# Nanobody design against an oxidoreductase FAD/NAD(P)-binding domain

The target was an oxidoreductase FAD/NAD(P)-binding domain-containing protein from leotiomyceta, possibly just one domain of it.

Target sequence: MPIGEEIEIRGPTGDIVYNGNGMFVIEGKQMTFEKVNLVLGGSGITPGYALIARVLLSAGDKTELRVVDANKTEGDILLHESLDEFEKDHGEQLKVTHVLSHPSEKWKGKKGHVNADILKEALFAPGEDTVVFLCGPPTMIQKAVLPALRDWGFTEEKNVFGF

Starting nanobody, numbered sequentially along the chain: EVQLVESGGGLVQTGGSLRLSCTASGSLSSFIVMGWYRQVPGTQYELVAGITFDEGTGYEDSVKGRFTISRDNAKNTLYLQMNSLKPEDTGMYYCAGDTGRRLRLSWGQGTQVTVSS

Predicted structure:
């Protein structure tokens, strides 16, 4: 799934640094989150995977992760086996929900496009210690994800950031 | 900050092969994940192949069986072996990686691959 030139015009956040143990610097502001939601699509899996690995492989990092990863088909789930291994090894800390718009008949996971019901089932709810990071197709983010998160109680530039 | 430089692109006939290289200015092992992206002008970037720090790999369906991603940390180089090339593989190919410290990919400058009929 392409991430094209829309990345170059990026949303409200520019520079996000993870310092471990839930500590982020987002556009120069230090913020700490214990519960991190990732909503990813297509090529967004690459930077999403990097954060997941950084958290899970760091000794003493207790940050909890919930991931929604949206793709067309099973074959489009890049790094699927690597994410499965993390989930097996760190299942209390990481949970991944794959959403496929065009799955095979054998697919047992979520079908369709990301929507409010999927997000509420898969992610941590809004709270002082909860954040959502977004990386994926602009249409998915702007038309489906951001409206659902806003209606659920998340606030852009407070606890929802694109990357 | 580690810089990435691609090479190995060029003009090749349908059915041919190319090997792309991506050399890092620092330690390639600092990247938790790396990948090759491609773009046909006027289109969005697409992740063609990815490789994790522990050698897990993933491929877009249209290149499975034809492309192989690999890395050699001793040479600070990421590779994309491209076999059985098709005209639709034509595009600018970019190496990219993420150390996990910044929620943003580091990108190379790209190398052009053109597959002629």

All structures and binding effects described here were predicted by computation, and none was measured.

## F53I+G56I

The CDR2 pair F53I+G56I ranked lower than the starting baseline. F53 had rested against target L57, whereas isoleucine found no lasting partner. I56 pressed against target S82, which glycine had only grazed, but binder T52 lost target L79. The new contact apparently did not cover the losses.

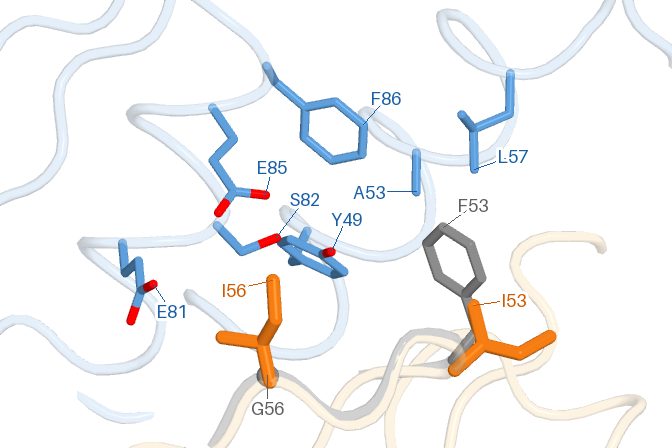
G56I and F53I near target L57, S82 and E85, with old side chains gray, new ones orange and target residues blue. Throughout, dashed lines are the polar contacts of just the one model drawn; the text goes by what most predictions agree on, which may be fewer bonds.

## V33Y+Y59F

V33Y+Y59F was predicted to diminish binding sharply, and the nanobody could not be placed reliably. V33 in CDR1 had nestled against target helix residues T46, Y49 and A50, where tyrosine may be too large. Y59 in CDR2 had only brushed target G75 and L78.

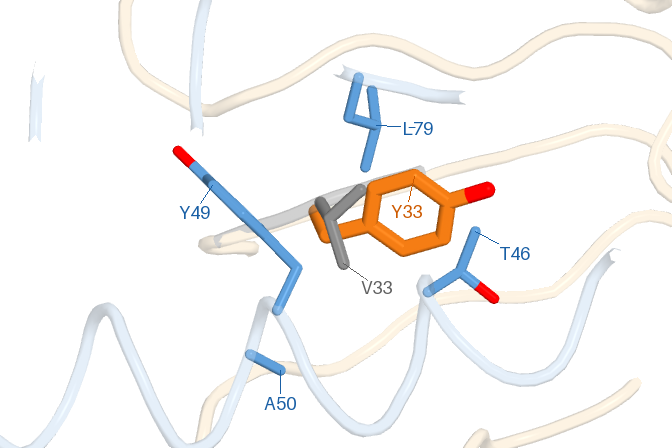
V33Y beside target T46, Y49 and A50.

## D54T+R104P

With D54T+R104P, the candidate ranked far lower and had no dependable binding position. Replacing D54 in CDR2 removed an acid near target E85, which should ease repulsion. R104 in CDR3 had hardly touched target D15, but proline may have distorted the backbone between binder L103 and L105, both interface residues.

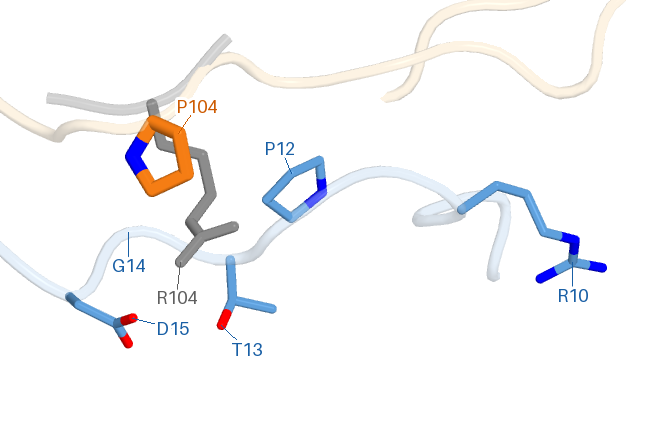
R104P near target T13, G14 and D15.

## Y59M+R101E

Y59M+R101E ranked higher and became the baseline. R101 in CDR3 had touched target V17 and hydrogen-bonded to target N19, but it also put a positive charge near target R54. Glutamate gave up those contacts while keeping the backbone hydrogen bond to target Y18. Relief of repulsion is a plausible explanation, although Y59M may have contributed: methionine, like tyrosine, only skimmed target G75 and L78.

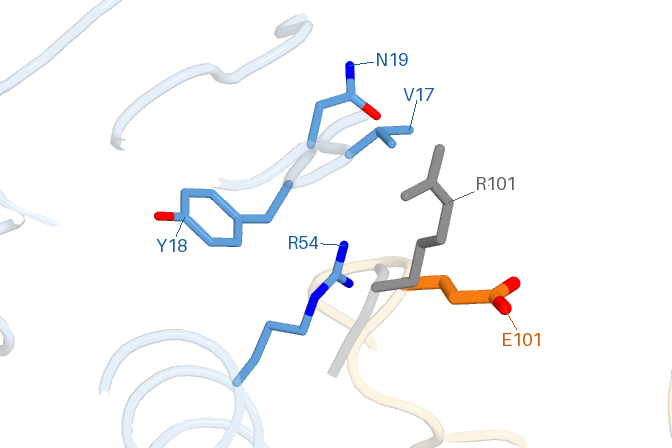
R101E with target V17, Y18, N19 and R54.

## G58Y+E101W

The G58Y+E101W candidate ranked below the new baseline. Y58 in CDR2 leaned on target L78, and W101 kept its backbone bond while lying against target Y18 and R54. The nanobody shifted, and the backbones of its S30 and T99 gained hydrogen bonds to target R54. However, binder V33 lost target Y49 and A50, and framework Y37 lost target S43. The added bulk seemed to come at the expense of the existing fit.

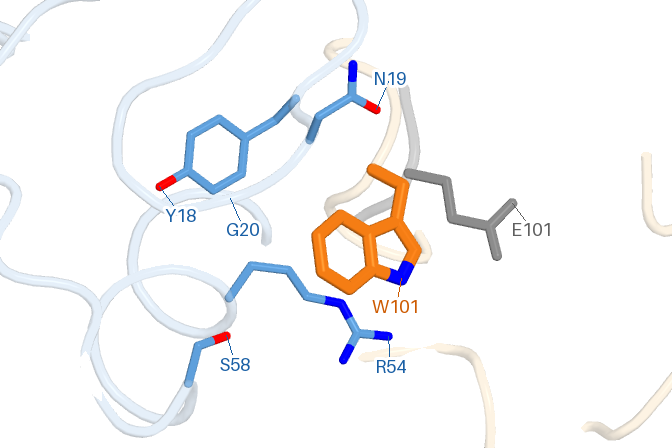
E101W near target Y18, N19 and R54.

## G58Y+M59T

A large drop in predicted binding followed G58Y+M59T. Where glycine had made little contact, Y58 hydrogen-bonded to target T46 and met L78 and L79. T59 lost methionine's faint contacts, while binder F53 reached target F86. The nanobody moved again, with the same losses at its V33 and Y37, suggesting that the shared tyrosine displaced it.

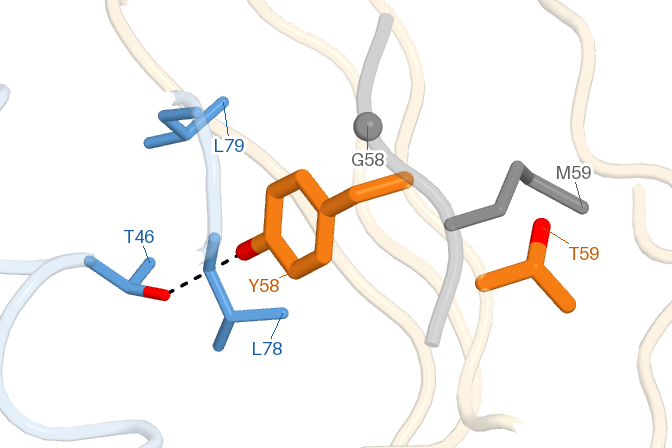
G58Y and M59T beside target T46, L78 and L79.

## D98Y+G100Q

In CDR3, D98Y+G100Q ranked far lower. Y98 kept aspartate's contact with target A50 and added P47, but Q100 lost glycine's backbone hydrogen bond to target R54. The binder repositioned, its R104 forming a salt bridge with target D15 and its L105 leaving target T46 and P47. The loop may have lacked room for the larger side chains.

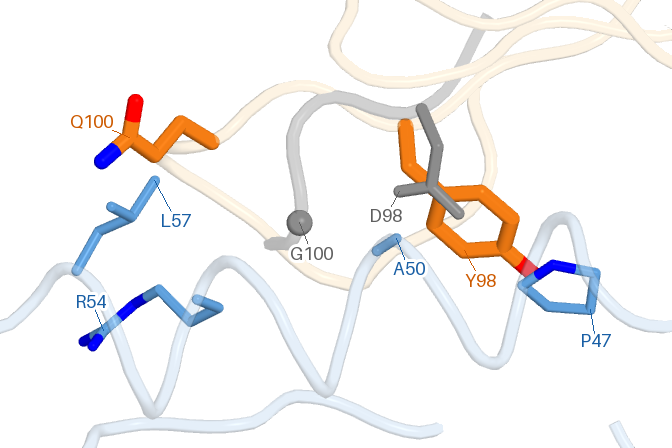
D98Y and G100Q near target P47, A50 and R54.

## G100I+R102Y

G100I+R102Y was predicted to diminish binding greatly. I100 traded the backbone bond to target R54 for side-chain contact, and Y102 lay against target V17 as arginine had. Binder R104 gained a salt bridge to target D15, but binder Y37 and L105 lost target S43 and P47, respectively. Branched isoleucine may not tolerate the backbone shape that glycine allowed.

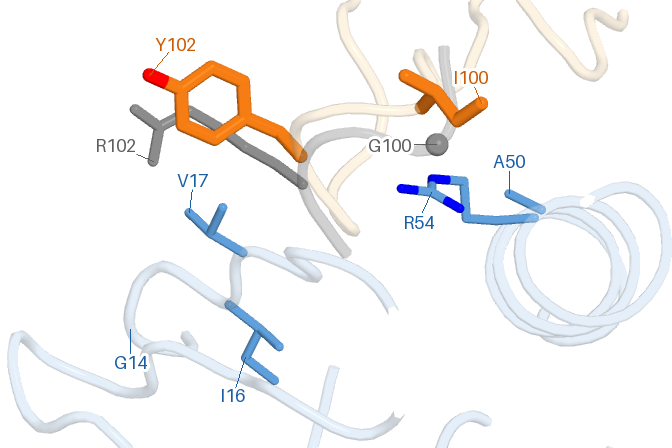
R102Y and G100I with target V17 and R54.

## R104H+L105W

Combining R104H+L105W gave a much lower ranking and no trustworthy complex. R104 had only grazed target T13 and G14, whereas L105 had fitted against target T46 and P47. Tryptophan may have overfilled that space, though the histidine's effect could not be separated.

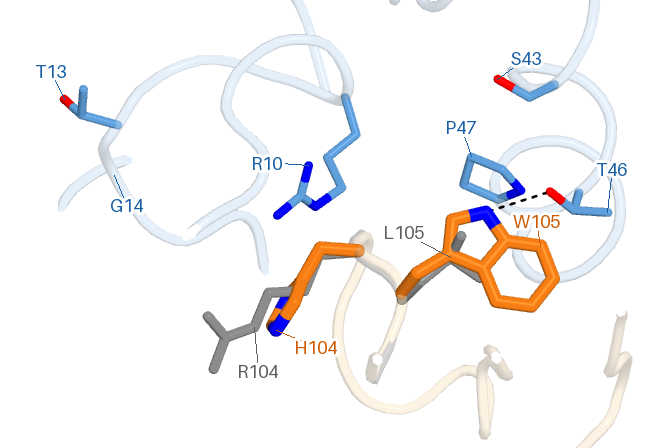
L105W and R104H near target T13, G14, T46 and P47.

## T52N+E101N

T52N+E101N also ranked far lower, leaving the binding position uncertain. T52 in CDR2 had sat against target Y49 and L79, a largely nonpolar surface that probably suits threonine's methyl group better than an amide. E101 had bonded to target Y18 through its backbone, which asparagine could in principle also do, but its negative charge was gone.

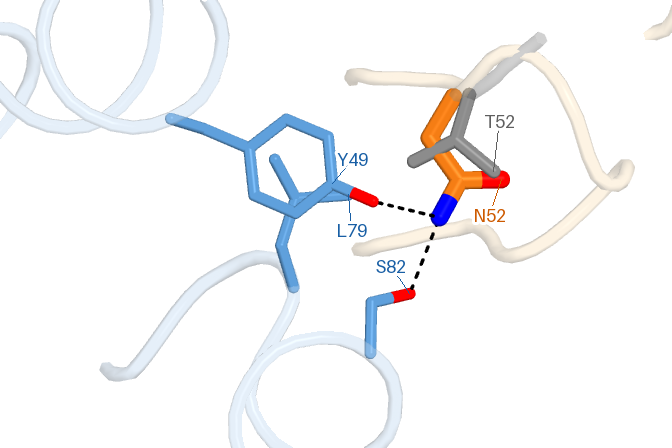
T52N beside target Y49, L79 and S82.

## G50L+D98N

G50L+D98N was predicted to boost binding and was carried forward as the baseline. G50 in CDR2 had scarcely reached target L79, while leucine contacted T46, L78 and L79, probably filling a hydrophobic gap. N98 kept the contact with target A50 without carrying a charge, although binder V33 lost its own contact there. Either mutation, or both, could account for the gain.

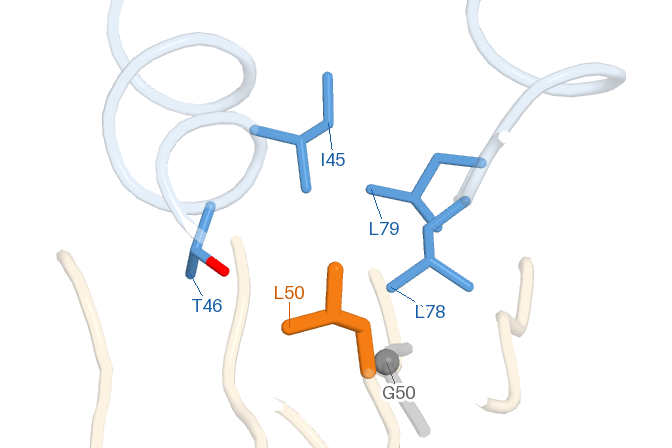
G50L among target T46, L78 and L79.

## F53T+G100F

Against this baseline, F53T+G100F ranked much lower. T53 no longer reached target L57, and F100 lay against target R54 in place of the backbone hydrogen bond. Binder Y37 also lost target S43, and binder R102 stopped resting on target D15. The drop could have come from either position.

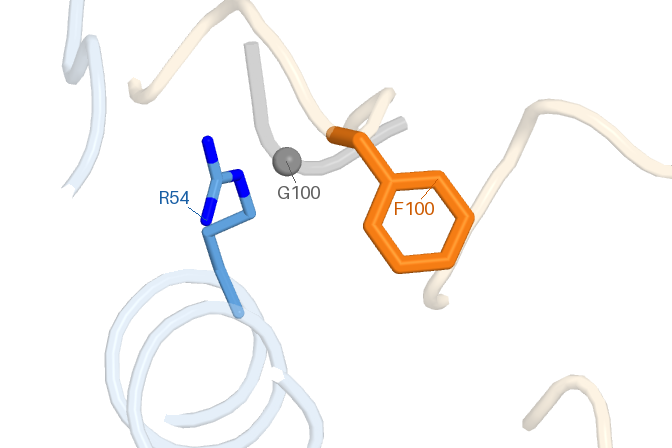
G100F next to target R54.

## F53T+G100D

Predicted binding fell steeply with F53T+G100D too. T53 again lost target L57, but D100 preserved the backbone bond to target R54. Binder N98, L103 and R104 gained contacts with target P47, F24 and T13, respectively, while binder R102 lost its packing against target D15 and V17. Keeping the hydrogen bond was not enough, which suggests a need for the aromatic ring at 53, glycine itself at 100, or both.

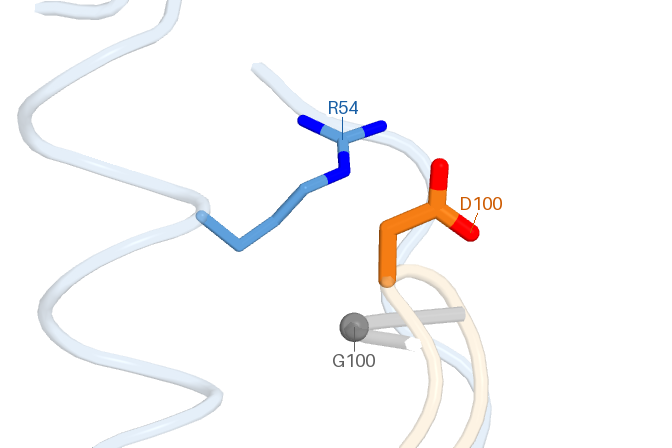
G100D next to target R54.

## L50V+F53Y

L50V+F53Y ranked about level with the baseline, which was retained. V50 kept target L79 but fell short of T46 and L78, and Y53 met target L57 as phenylalanine had. Both conservative changes appeared tolerable, unless their effects cancelled.

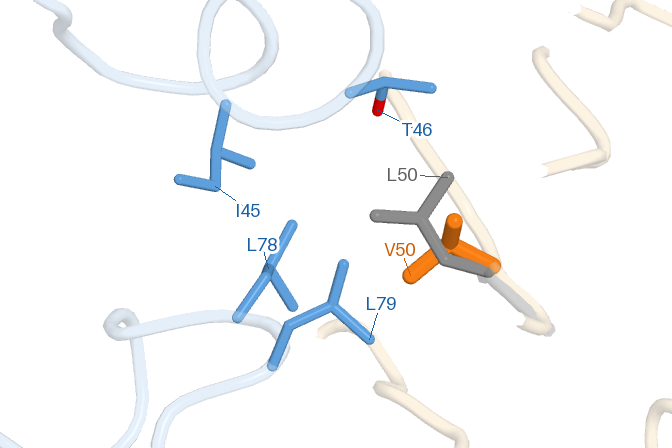
L50V with target T46, L78 and L79.

## I32N+G58S

The ranking was far lower for I32N+G58S. I32 in CDR1 had covered target Y49, A50 and R54, whereas asparagine touched A50 and A53 and hydrogen-bonded to the A50 backbone. S58 touched target L78 and bonded to the L79 backbone. Among other changes, binder V33 regained target A50 but lost Y49, binder Y37 lost target S43, and binder L50 lost target L78. The new polar bonds seemingly could not replace the nonpolar fit.

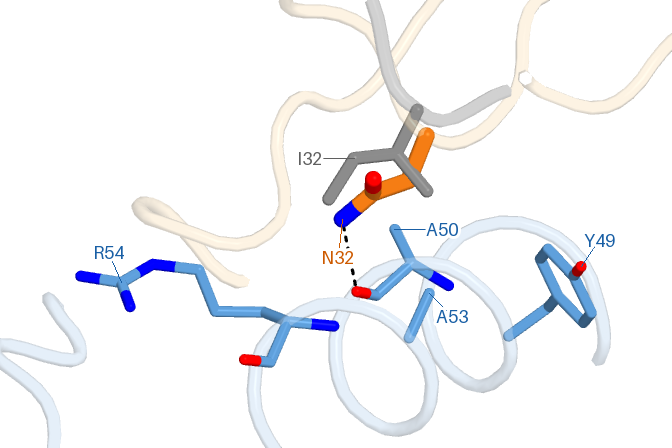
I32N against target Y49, A50, A53 and R54.

## T52R+R104K

T52R+R104K was predicted to diminish binding substantially. R52 kept threonine's contacts with target Y49 and L79 and added a hydrogen bond to S82. K104 lost the salt bridge to target D15 that arginine made in this baseline, and only brushed target P12, T13 and F163. That loss, or the cost of placing a charge against a nonpolar surface, may explain the drop.

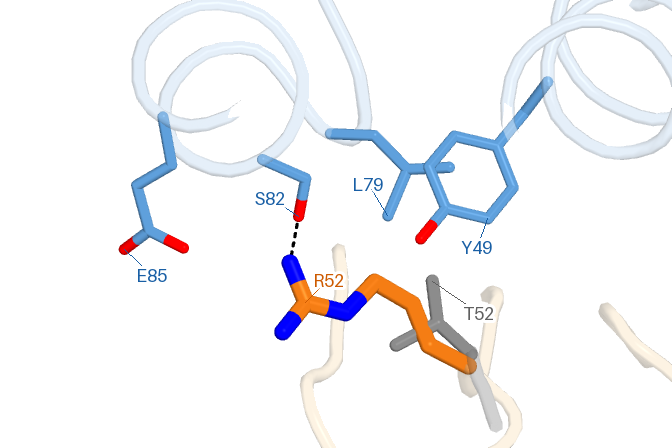
T52R near target Y49, L79, S82 and E85.

## Final design

The best design carried G50L+Y59M+D98N+R101E. It ranked far higher than the start, and its interface was predicted with confidence.

Final sequence: EVQLVESGGGLVQTGGSLRLSCTASGSLSSFIVMGWYRQVPGTQYELVALITFDEGTGMEDSVKGRFTISRDNAKNTLYLQMNSLKPEDTGMYYCAGNTGERLRLSWGQGTQVTVSS

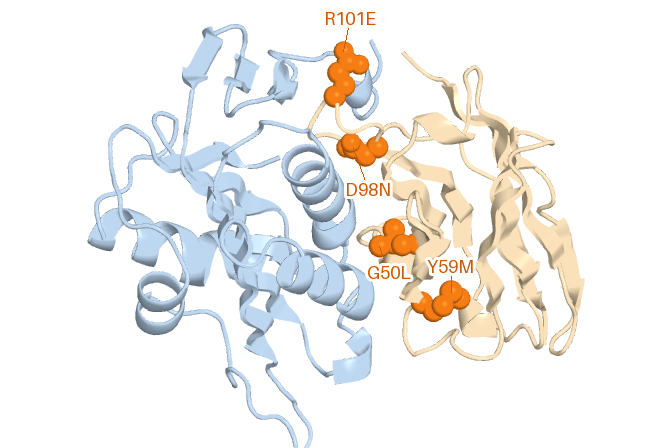
The final complex, with the target pale blue, the binder pale orange and side chains that differ from the start as orange spheres.

## What the predictions favor

Because mutations were tested in pairs, preferences at single positions remain inferences.

On the target's helical face from S43 to L57 and the nearby L78 and L79, the predictions favored modest, mostly nonpolar binder side chains: I32, V33, T52, L105 and leucine or valine at 50. They also favored an aromatic at binder position 53 against target L57, and accommodated neutral N98 beside target A50. Framework Y37 and L47 completed this surface.

Along the target's I16 to Y18 strand, binder E101 and L103 made backbone hydrogen bonds, with L103 also contacting target I16, L51, F133 and F163. The favored charges were an acid at binder position 101, near target R54, and arginines at 102 and 104, paired with target D15.

The predictions argued against replacing binder G58 or G100, adding large aromatics at 33, 98 or 105, putting proline at 104, shrinking the aromatic at 53, or making 32 or 52 more polar. New contacts did not pay off in candidates that lost binder Y37's contact with target S43 or L105's with target P47.